Antibody Fv design against a Nocardia immunity protein 35 domain

The surface this antibody covers brings together the target's first helix, a later helix and its C-terminal tail, forming a hydrophobic patch with polar and charged residues around it. The target is an immunity protein 35 domain-containing protein from Nocardia, possibly just one domain of it. All structures and binding effects here are predicted, and none is measured.

Target sequence: MWSEAADLELLMDRLAAAGVAMLLRVDVERFDAGRPHWTVLLSGPALYPDNTIRVDAHGLGTGITRGLQRLREHDGDWEWLDDWV

Starting heavy and light chains: VH: DVQLQESGPGLVKPSQSLSLTCSVTGYSKPRFLRDSWIRQFPGNKLEWMGYISSGGSTLFNPSLKSRFSITRDTSKNQFFLKLNSVTTEDTATYYCTREAVFNPLKTFWGQGTSVTVSS VL: DIQLTQTTSSLSASLGDRVTISCRASQDVYEELNWYQQKPDGTVKLLIYYISTLASGVPSRFTASGSGRDYSLAISNLEQEDIATYFCQQDLNHIITFGGGTKLEIK

Co-folded model of the target and the binder:
Amino acid sequence: MWSEAADLELLMDRLAAAGVAMLLRVDVERFDAGRPHWTVLLSGPALYPDNTIRVDAHGLGTGITRGLQRLREHDGDWEWLDDWV
Amino acid sequence: DVQLQESGPGLVKPSQSLSLTCSVTGYSKPRFLRDSWIRQFPGNKLEWMGYISSGGSTLFNPSLKSRFSITRDTSKNQFFLKLNSVTTEDTATYYCTREAVFNPLKTFWGQGTSVTVSS
Amino acid sequence: DIQLTQTTSSLSASLGDRVTISCRASQDVYEELNWYQQKPDGTVKLLIYYISTLASGVPSRFTASGSGRDYSLAISNLEQEDIATYFCQQDLNHIITFGGGTKLEIK
């Protein structure tokens, strides 16, 4: 059983409760080309339609890290992230 | 403030097992963590030995895999190194580390403890 | 495994100088290249992560860059507190290796 997957699910649920959708995607074409093939996309009501946070990275962990750092810098109350990561 | 402190014997005889403890203070609600052992040989070379995650998953340096293990006691906020069948080539300074997987700014190292393997 | 080579094992420079420390990987490590500073007393701290991002509290006179197999750390306007050994480190696929280190001394 993936205990880390359960922690990620709880984080994604907490983000949703704060109005942030998180999408994690691997892209086959970028993978085949040796480019950053993981996309982490943050969106939703808390970010307004024109303030999407997108990170492309070679590793999912890097993508999530960078995405959460940018969310922390966004307008709004994001200090609660310190309790999760 | 987060502090990591290694403890254990400084001298171990060849063929015996080395056991070390890392005690962590100041970081009480860990999610997405990796707790690691890293050693530094005479002459400066660093070698990552392995980690244990907050969920209990382990990953070890293949060069050590049958000799090395990591365990933990979450109630005491401690994790442990065991290295079997030591030789003089295991003489090194041993560091413990704690890393938040999604926040590299929360990467913490102990001060290191010197271990000599000698008859 | 992925080998990291720092061909310069020690380096001597004057206060105020700019130095560059090189690291070459045996294969592409993408963004997964970090730099650590080890002070003479043995204390180790993260200096730079994901190739070029400064860790908290690291002065802006530290910069880093690279891609593919070739990476570098630059320190401008050298200060006495910069006496240390600098290691590159990679963690691609969660297996970690370090460069051999570059010891910086101030004349």

Numbering runs sequentially along each chain, without an antibody scheme. Residues marked heavy or light belong to the binder. At the start, heavy Phe32 and Phe102 cover the hydrophobic patch, heavy Arg31 pairs with target Asp7, and the light chain lies along the target from His58 to Gln69. Each candidate is made from, and compared with, the template, meaning the best design so far.

1. Under heavy serine 53 to lysine, light glutamate 31 to isoleucine and light glutamate 32 to asparagine, predicted affinity goes down sharply. No reliable pose emerges. In the template, heavy Ser53 hydrogen-bonds to target Glu4 and light Glu32 to target Thr62, so disturbing these polar contacts may contribute.

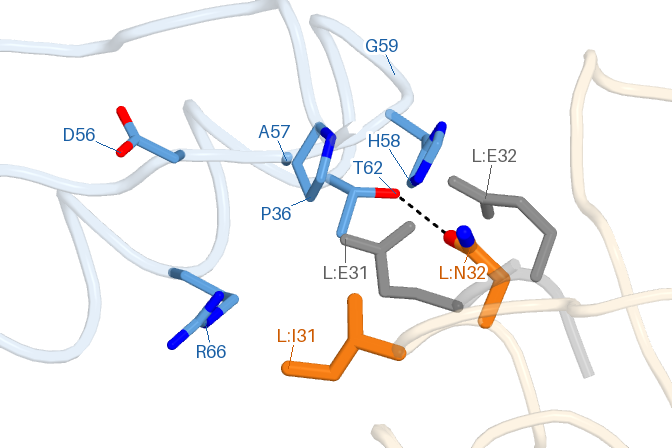
Light glutamate 31 to isoleucine and glutamate 32 to asparagine near target His58, Thr62 and Arg66, with old side chains gray, new ones orange and target residues blue. Each close-up shows one of several predicted models, with close polar atoms joined by dashes; some don't hold up in repeat predictions, and the text doesn't count them.

2. The sequence containing heavy glycine 55 to alanine and light tyrosine 50 to methionine is predicted to bind more tightly, and becomes the template. Heavy Ala55 rests against target Ser3, replacing a backbone hydrogen bond. Light Met50 covers target Thr62, Thr65 and Arg66 as the tyrosine does, and its flexible chain may fit the helix better. Heavy Arg31 loses its salt bridge to target Asp7 but reaches Leu10, while heavy Lys29 and Phe32 meet target Val85. Neither mutation can be credited alone.

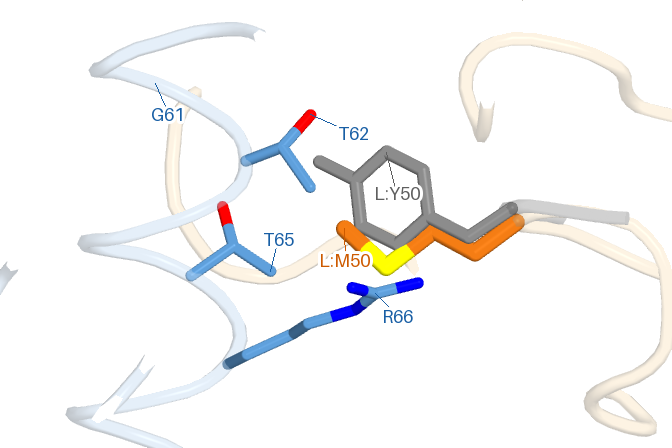
Light tyrosine 50 to methionine beside target Thr62, Thr65 and Arg66.

3. With heavy tyrosine 27 to glycine, heavy asparagine 103 to tyrosine and light tyrosine 49 to histidine, the binder is expected to hold the target far more loosely. Its placement is uncertain. Both original heavy residues only graze the target, whereas light Tyr49 hydrogen-bonds to target Gln69, which a shorter histidine may not reach.

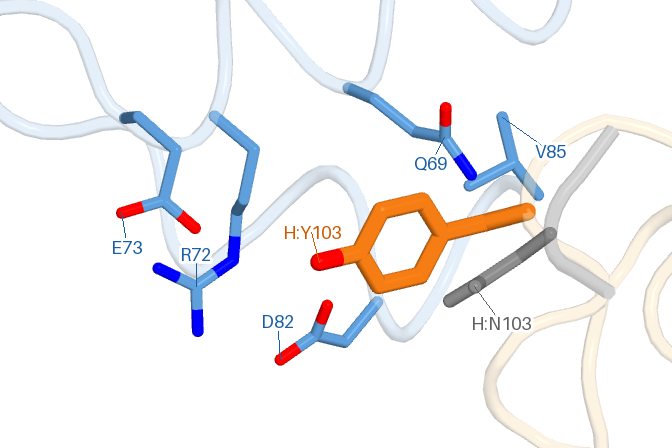
Heavy asparagine 103 to tyrosine near target Arg72, Asp82 and Val85.

4. The variant with heavy tyrosine 27 to asparagine and light tyrosine 49 to phenylalanine is predicted to bind much worse. It yields no dependable complex. Phenylalanine lacks the hydroxyl that light Tyr49 offers target Gln69. Heavy Tyr27 only brushes target Val85, but its ring might support the shape of its own loop.

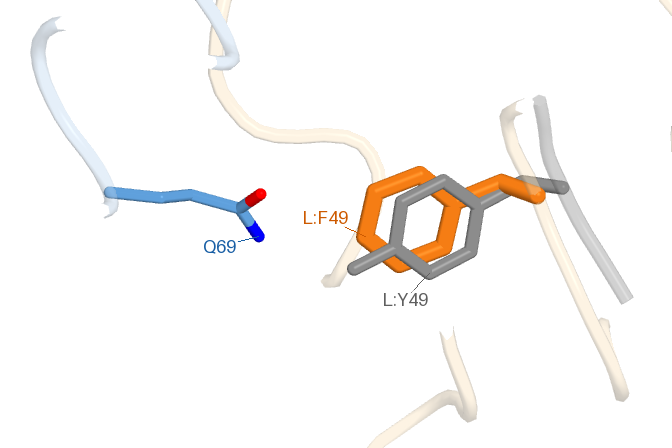
Light tyrosine 49 to phenylalanine beside target Gln69.

5. Heavy tyrosine 27 to valine, serine 53 to aspartate and proline 104 to serine make what is predicted to be a far poorer binder. The new contacts cannot be assigned. Aspartate would put a negative charge beside target Glu4, and serine would replace a rigid proline ring that lies against target Thr65.

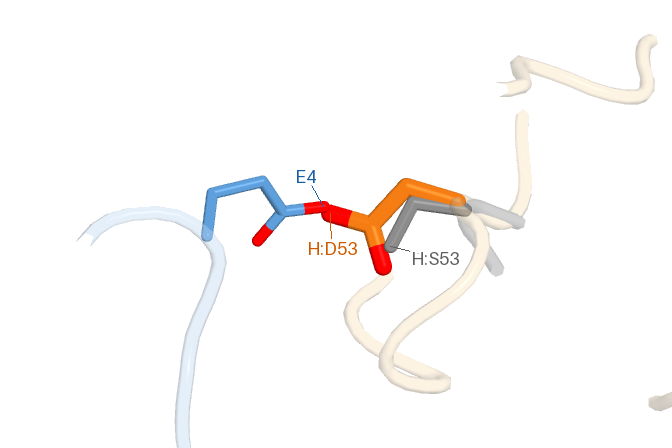
Heavy serine 53 to aspartate, laid onto the template's pose beside target Glu4.

6. Under light methionine 50 to tyrosine and isoleucine 51 to leucine, computed affinity goes down. Light Tyr50 keeps the packing against target Thr62, Thr65 and Arg66 and adds hydrogen bonds to Thr65 and Arg66. Light position 51 makes no lasting target contact in either form. The contacts do not explain the decline.

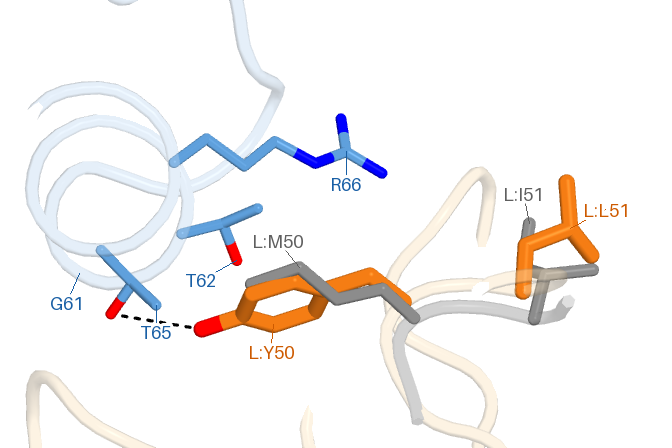
Light methionine 50 to tyrosine and isoleucine 51 to leucine, with target Thr62, Thr65 and Arg66.

7. The sequence containing heavy alanine 55 to glycine, light glutamate 31 to aspartate and light methionine 50 to tyrosine is predicted to bind more loosely. The shorter light Asp31 keeps the salt bridge to target Arg66 but gives up Ala57, His58 and Thr62. Heavy Gly55 trades packing for backbone hydrogen bonds to target Ser3 and Glu4, and light Tyr50 covers the same residues as methionine. The cost could lie with any of these mutations.

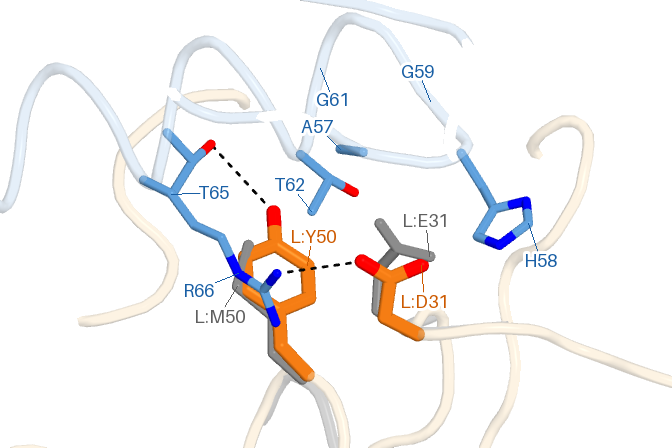
Light glutamate 31 to aspartate and methionine 50 to tyrosine near target His58, Thr62 and Arg66.

8. With heavy arginine 31 to methionine, phenylalanine 32 to tyrosine and phenylalanine 102 to leucine, modelled binding is far looser. No trustworthy arrangement is found. In the template, both phenylalanines press on target Leu11 and Val85, so adding a hydroxyl to one and shrinking the other may spoil the hydrophobic fit.

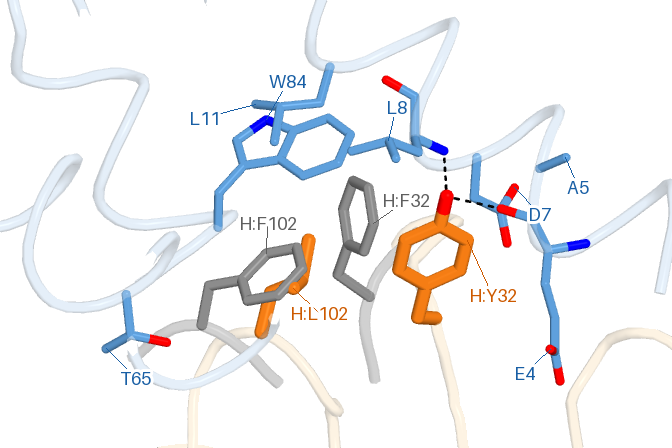
Heavy phenylalanine 102 to leucine and phenylalanine 32 to tyrosine near target Asp7, Leu8 and Leu11.

9. The variant with heavy serine 53 to alanine, heavy serine 57 to arginine and light glutamate 31 to arginine is expected to bind much worse. It cannot be placed with confidence. Both serines hydrogen-bond to target Glu4 in the template, and reversing the charge of light Glu31 would probably turn attraction to target Arg66 into repulsion.

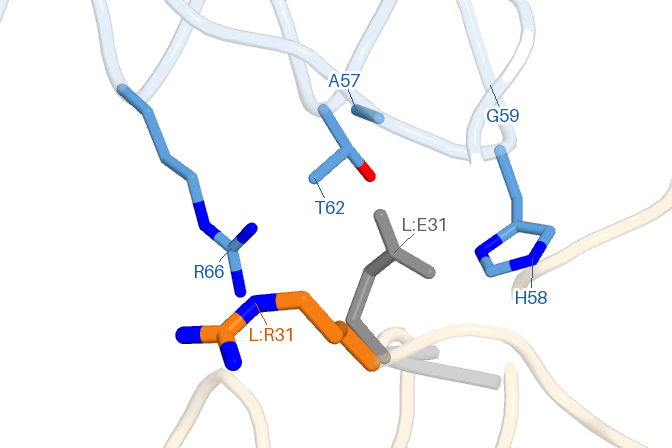
Light glutamate 31 to arginine, laid onto the template's pose near target His58 and Arg66.

10. Heavy arginine 31 to leucine, heavy alanine 55 to serine and light methionine 50 to tyrosine give a far poorer predicted binder. Its pose is unresolved. The template's heavy Arg31 stretches across target Asp7, Leu10 and Trp84, a span that leucine may not match. Both mutations from candidate 2 are also lost.

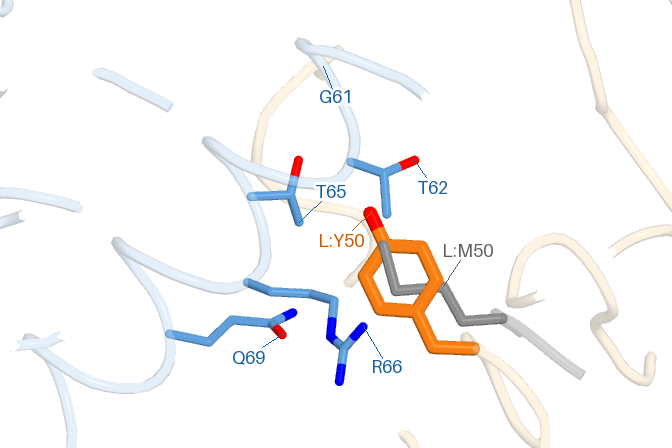
Light methionine 50 to tyrosine near target Thr62, Thr65, Arg66 and Gln69.

11. Under heavy tyrosine 27 to proline, serine 53 to alanine and alanine 55 to glycine, predicted affinity goes down. Lacking a hydroxyl, heavy Ala53 loses the hydrogen bond to target Glu4. Heavy Gly55 only skims target Ser3 and Glu4, and heavy Pro27 has no stable contact. A looser hold on the target's N-terminal end is a plausible cause.

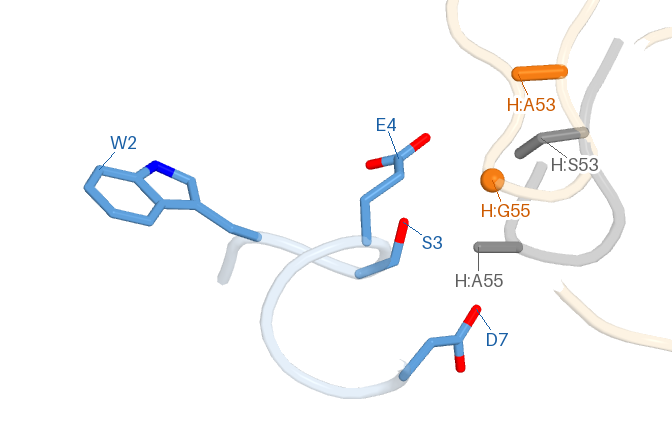
Heavy alanine 55 to glycine and serine 53 to alanine beside target Ser3 and Glu4.

12. The sequence containing heavy alanine 100 to asparagine, light threonine 53 to asparagine and light leucine 92 to tyrosine is predicted to bind far more tightly, and becomes the template. Where alanine hardly reaches target Val85, heavy Asn100 hydrogen-bonds to its backbone, a good use for an amide. Heavy Arg31 gains a bond to the backbone of target Trp84, and heavy Phe32 adds packing on target Leu10 and Trp84, although heavy Lys29 lets go of the tail. Neither light mutation makes steady contact, which points toward heavy Asn100 without isolating it.

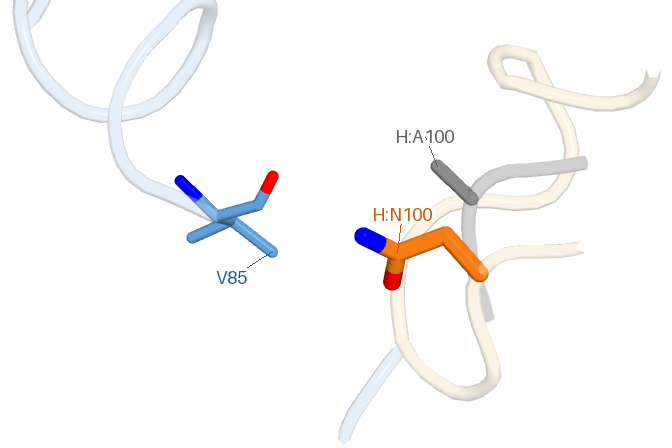
Heavy alanine 100 to asparagine beside target Val85.

13. With heavy phenylalanine 102 to tryptophan, light tyrosine 30 to leucine and light histidine 94 to isoleucine, expected binding is much looser. No convincing pose results. Tryptophan may be too bulky for the site of heavy Phe102 among target Trp2, Asp7, Leu11 and Ile64. The contacts of light Tyr30 with target His58 and light His94 with target Met1 are also at risk.

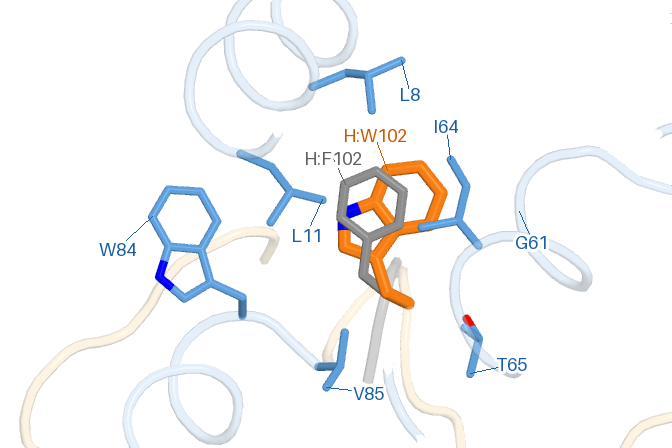
Heavy phenylalanine 102 to tryptophan near target Leu11, Ile64 and Thr65.

14. The variant with light glutamate 31 to aspartate, leucine 33 to phenylalanine and isoleucine 95 to proline is predicted to bind better, and becomes the template. Light Asp31 leaves target His58 and Thr62 but packs against Arg66 and keeps that salt bridge. Heavy Asn100 now also packs against target Val85. Light Phe33 and Pro95 have no persistent target contact and may act through loop shape. Since light Asp31 also appears in candidate 7, its value may depend on the accompanying mutations.

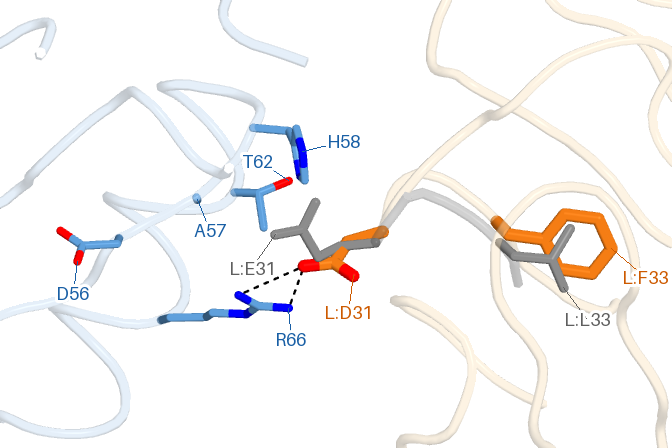
Light glutamate 31 to aspartate and leucine 33 to phenylalanine, with target His58, Thr62 and Arg66.

15. Heavy arginine 31 to lysine, heavy phenylalanine 102 to isoleucine and light aspartate 91 to glycine are predicted to make a far poorer binder. Heavy Lys31 loses target Leu10 and the bond to the Trp84 backbone. Heavy Ile102 touches target Ile64 and Val85 but misses Asp7, Leu11 and Leu68, and light Gly91 loses a faint contact with target Met1. The binder shifts, apparently covering the hydrophobic patch less well.

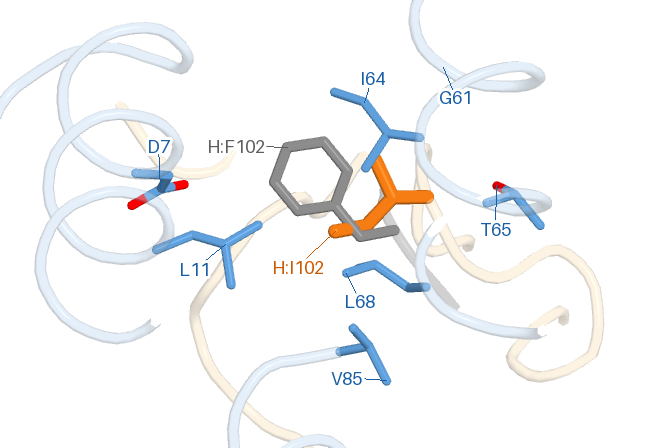
Heavy phenylalanine 102 to isoleucine among target Leu11, Ile64, Leu68 and Val85.

16. Under heavy arginine 31 to phenylalanine and serine 54 to threonine, computed affinity goes down. Heavy Phe31 lies against target Asp7 and Trp84, but it misses Leu10 and its ring cannot replace arginine's hydrogen bond. Heavy Thr54, like serine, just grazes target Asp7. The binder moves, and heavy Ser53 and Ser57 lose their bonds to target Glu4.

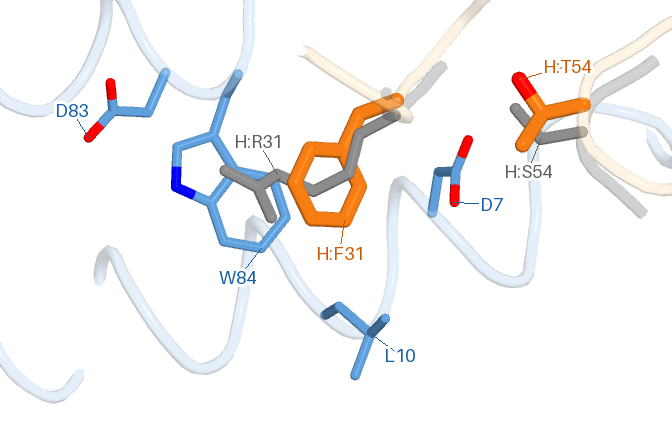
Heavy arginine 31 to phenylalanine and serine 54 to threonine near target Asp7, Leu10 and Trp84.

17. The sequence containing light aspartate 31 to glutamate and methionine 50 to tyrosine is predicted to bind far more loosely. Light Glu31 regains target His58 but lacks the Arg66 salt bridge, while light Tyr50 exchanges target Arg66 for Thr65. The pose changes, and heavy Arg31 and Phe32 leave target Leu10. Glutamate does form that bridge alongside light Met50 in earlier templates, so its length alone is an unlikely explanation.

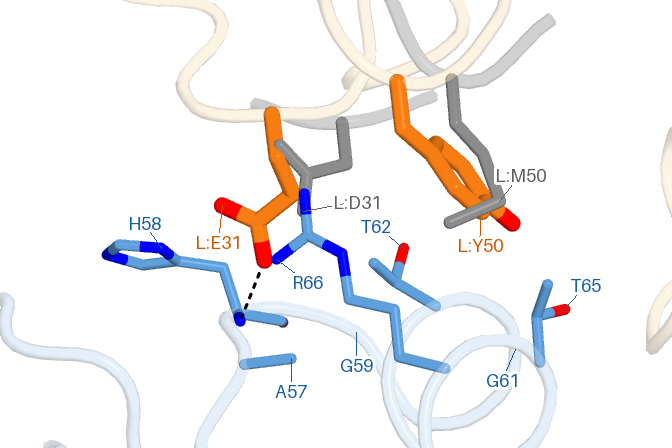
Light aspartate 31 to glutamate and methionine 50 to tyrosine near target His58, Thr65 and Arg66.

18. With heavy serine 54 to threonine and asparagine 100 to histidine, modelled binding is far looser. Heavy Thr54 stays at the fringe of target Asp7. The larger heavy His100 bonds to the backbone of target Trp84 instead of Val85, and heavy Arg31 loses its own bond there. As the binder shifts, heavy Arg31 and Phe32 come away from target Leu10, suggesting that histidine displaces its neighbors.

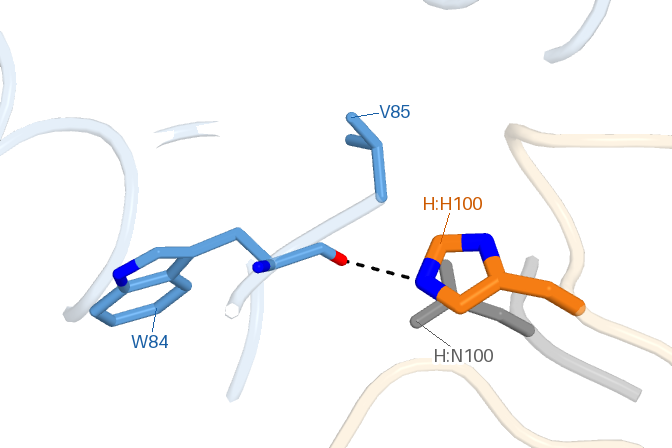
Heavy asparagine 100 to histidine beside target Trp84 and Val85.

The best design overall is candidate 14, which accumulates the mutations of candidates 2, 12 and 14. It is predicted to bind far better than the starting design, with a confidently modelled interface.

Final heavy and light chains: VH: DVQLQESGPGLVKPSQSLSLTCSVTGYSKPRFLRDSWIRQFPGNKLEWMGYISSAGSTLFNPSLKSRFSITRDTSKNQFFLKLNSVTTEDTATYYCTRENVFNPLKTFWGQGTSVTVSS VL: DIQLTQTTSSLSASLGDRVTISCRASQDVYDEFNWYQQKPDGTVKLLIYMISNLASGVPSRFTASGSGRDYSLAISNLEQEDIATYFCQQDYNHPITFGGGTKLEIK

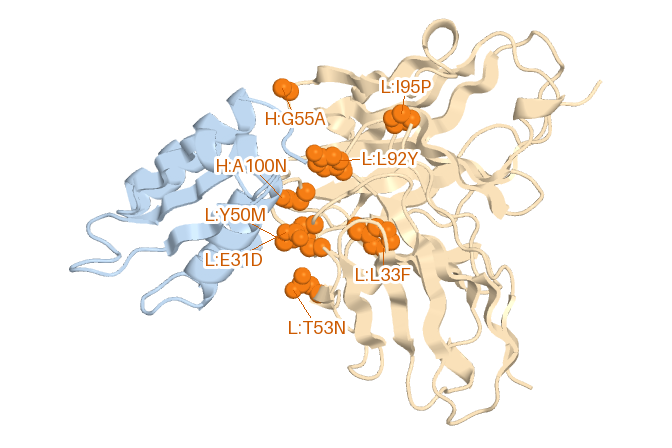
The whole final complex, with the target pale blue, the binder pale orange and side chains that differ from the start as orange spheres.

The predictions favor phenylalanines at heavy 32 and 102, together covering target Leu10, Leu11, Ile64, Leu68, Trp84 and Val85. Beside them, they favor hydrogen-bond donors for the backbone of the target's tail: heavy Arg31, Asn100 and Lys106. Small hydroxyl side chains at heavy 53 and 57 suit target Glu4, with alanine nearby at heavy 55. On the light chain, the favored set is an acid at 31 for target Arg66, methionine at 50 against target Thr62 and Arg66, and light Tyr30, Glu32 and Tyr49 for target His58, Thr62 and Gln69, respectively.

Predicted binding falls in candidates that replace either central phenylalanine, heavy Tyr27, Arg31 or Ser53, or light Tyr49. It also falls in those that remove the acid at light 31, restore tyrosine at light 50 or put histidine at heavy 100. Every candidate combines mutations, so these cautions are inferences from groups of changes. New hydrogen bonds at the rim do not reliably improve the prediction, and candidates that pull the heavy chain off target Leu10 consistently fare worse.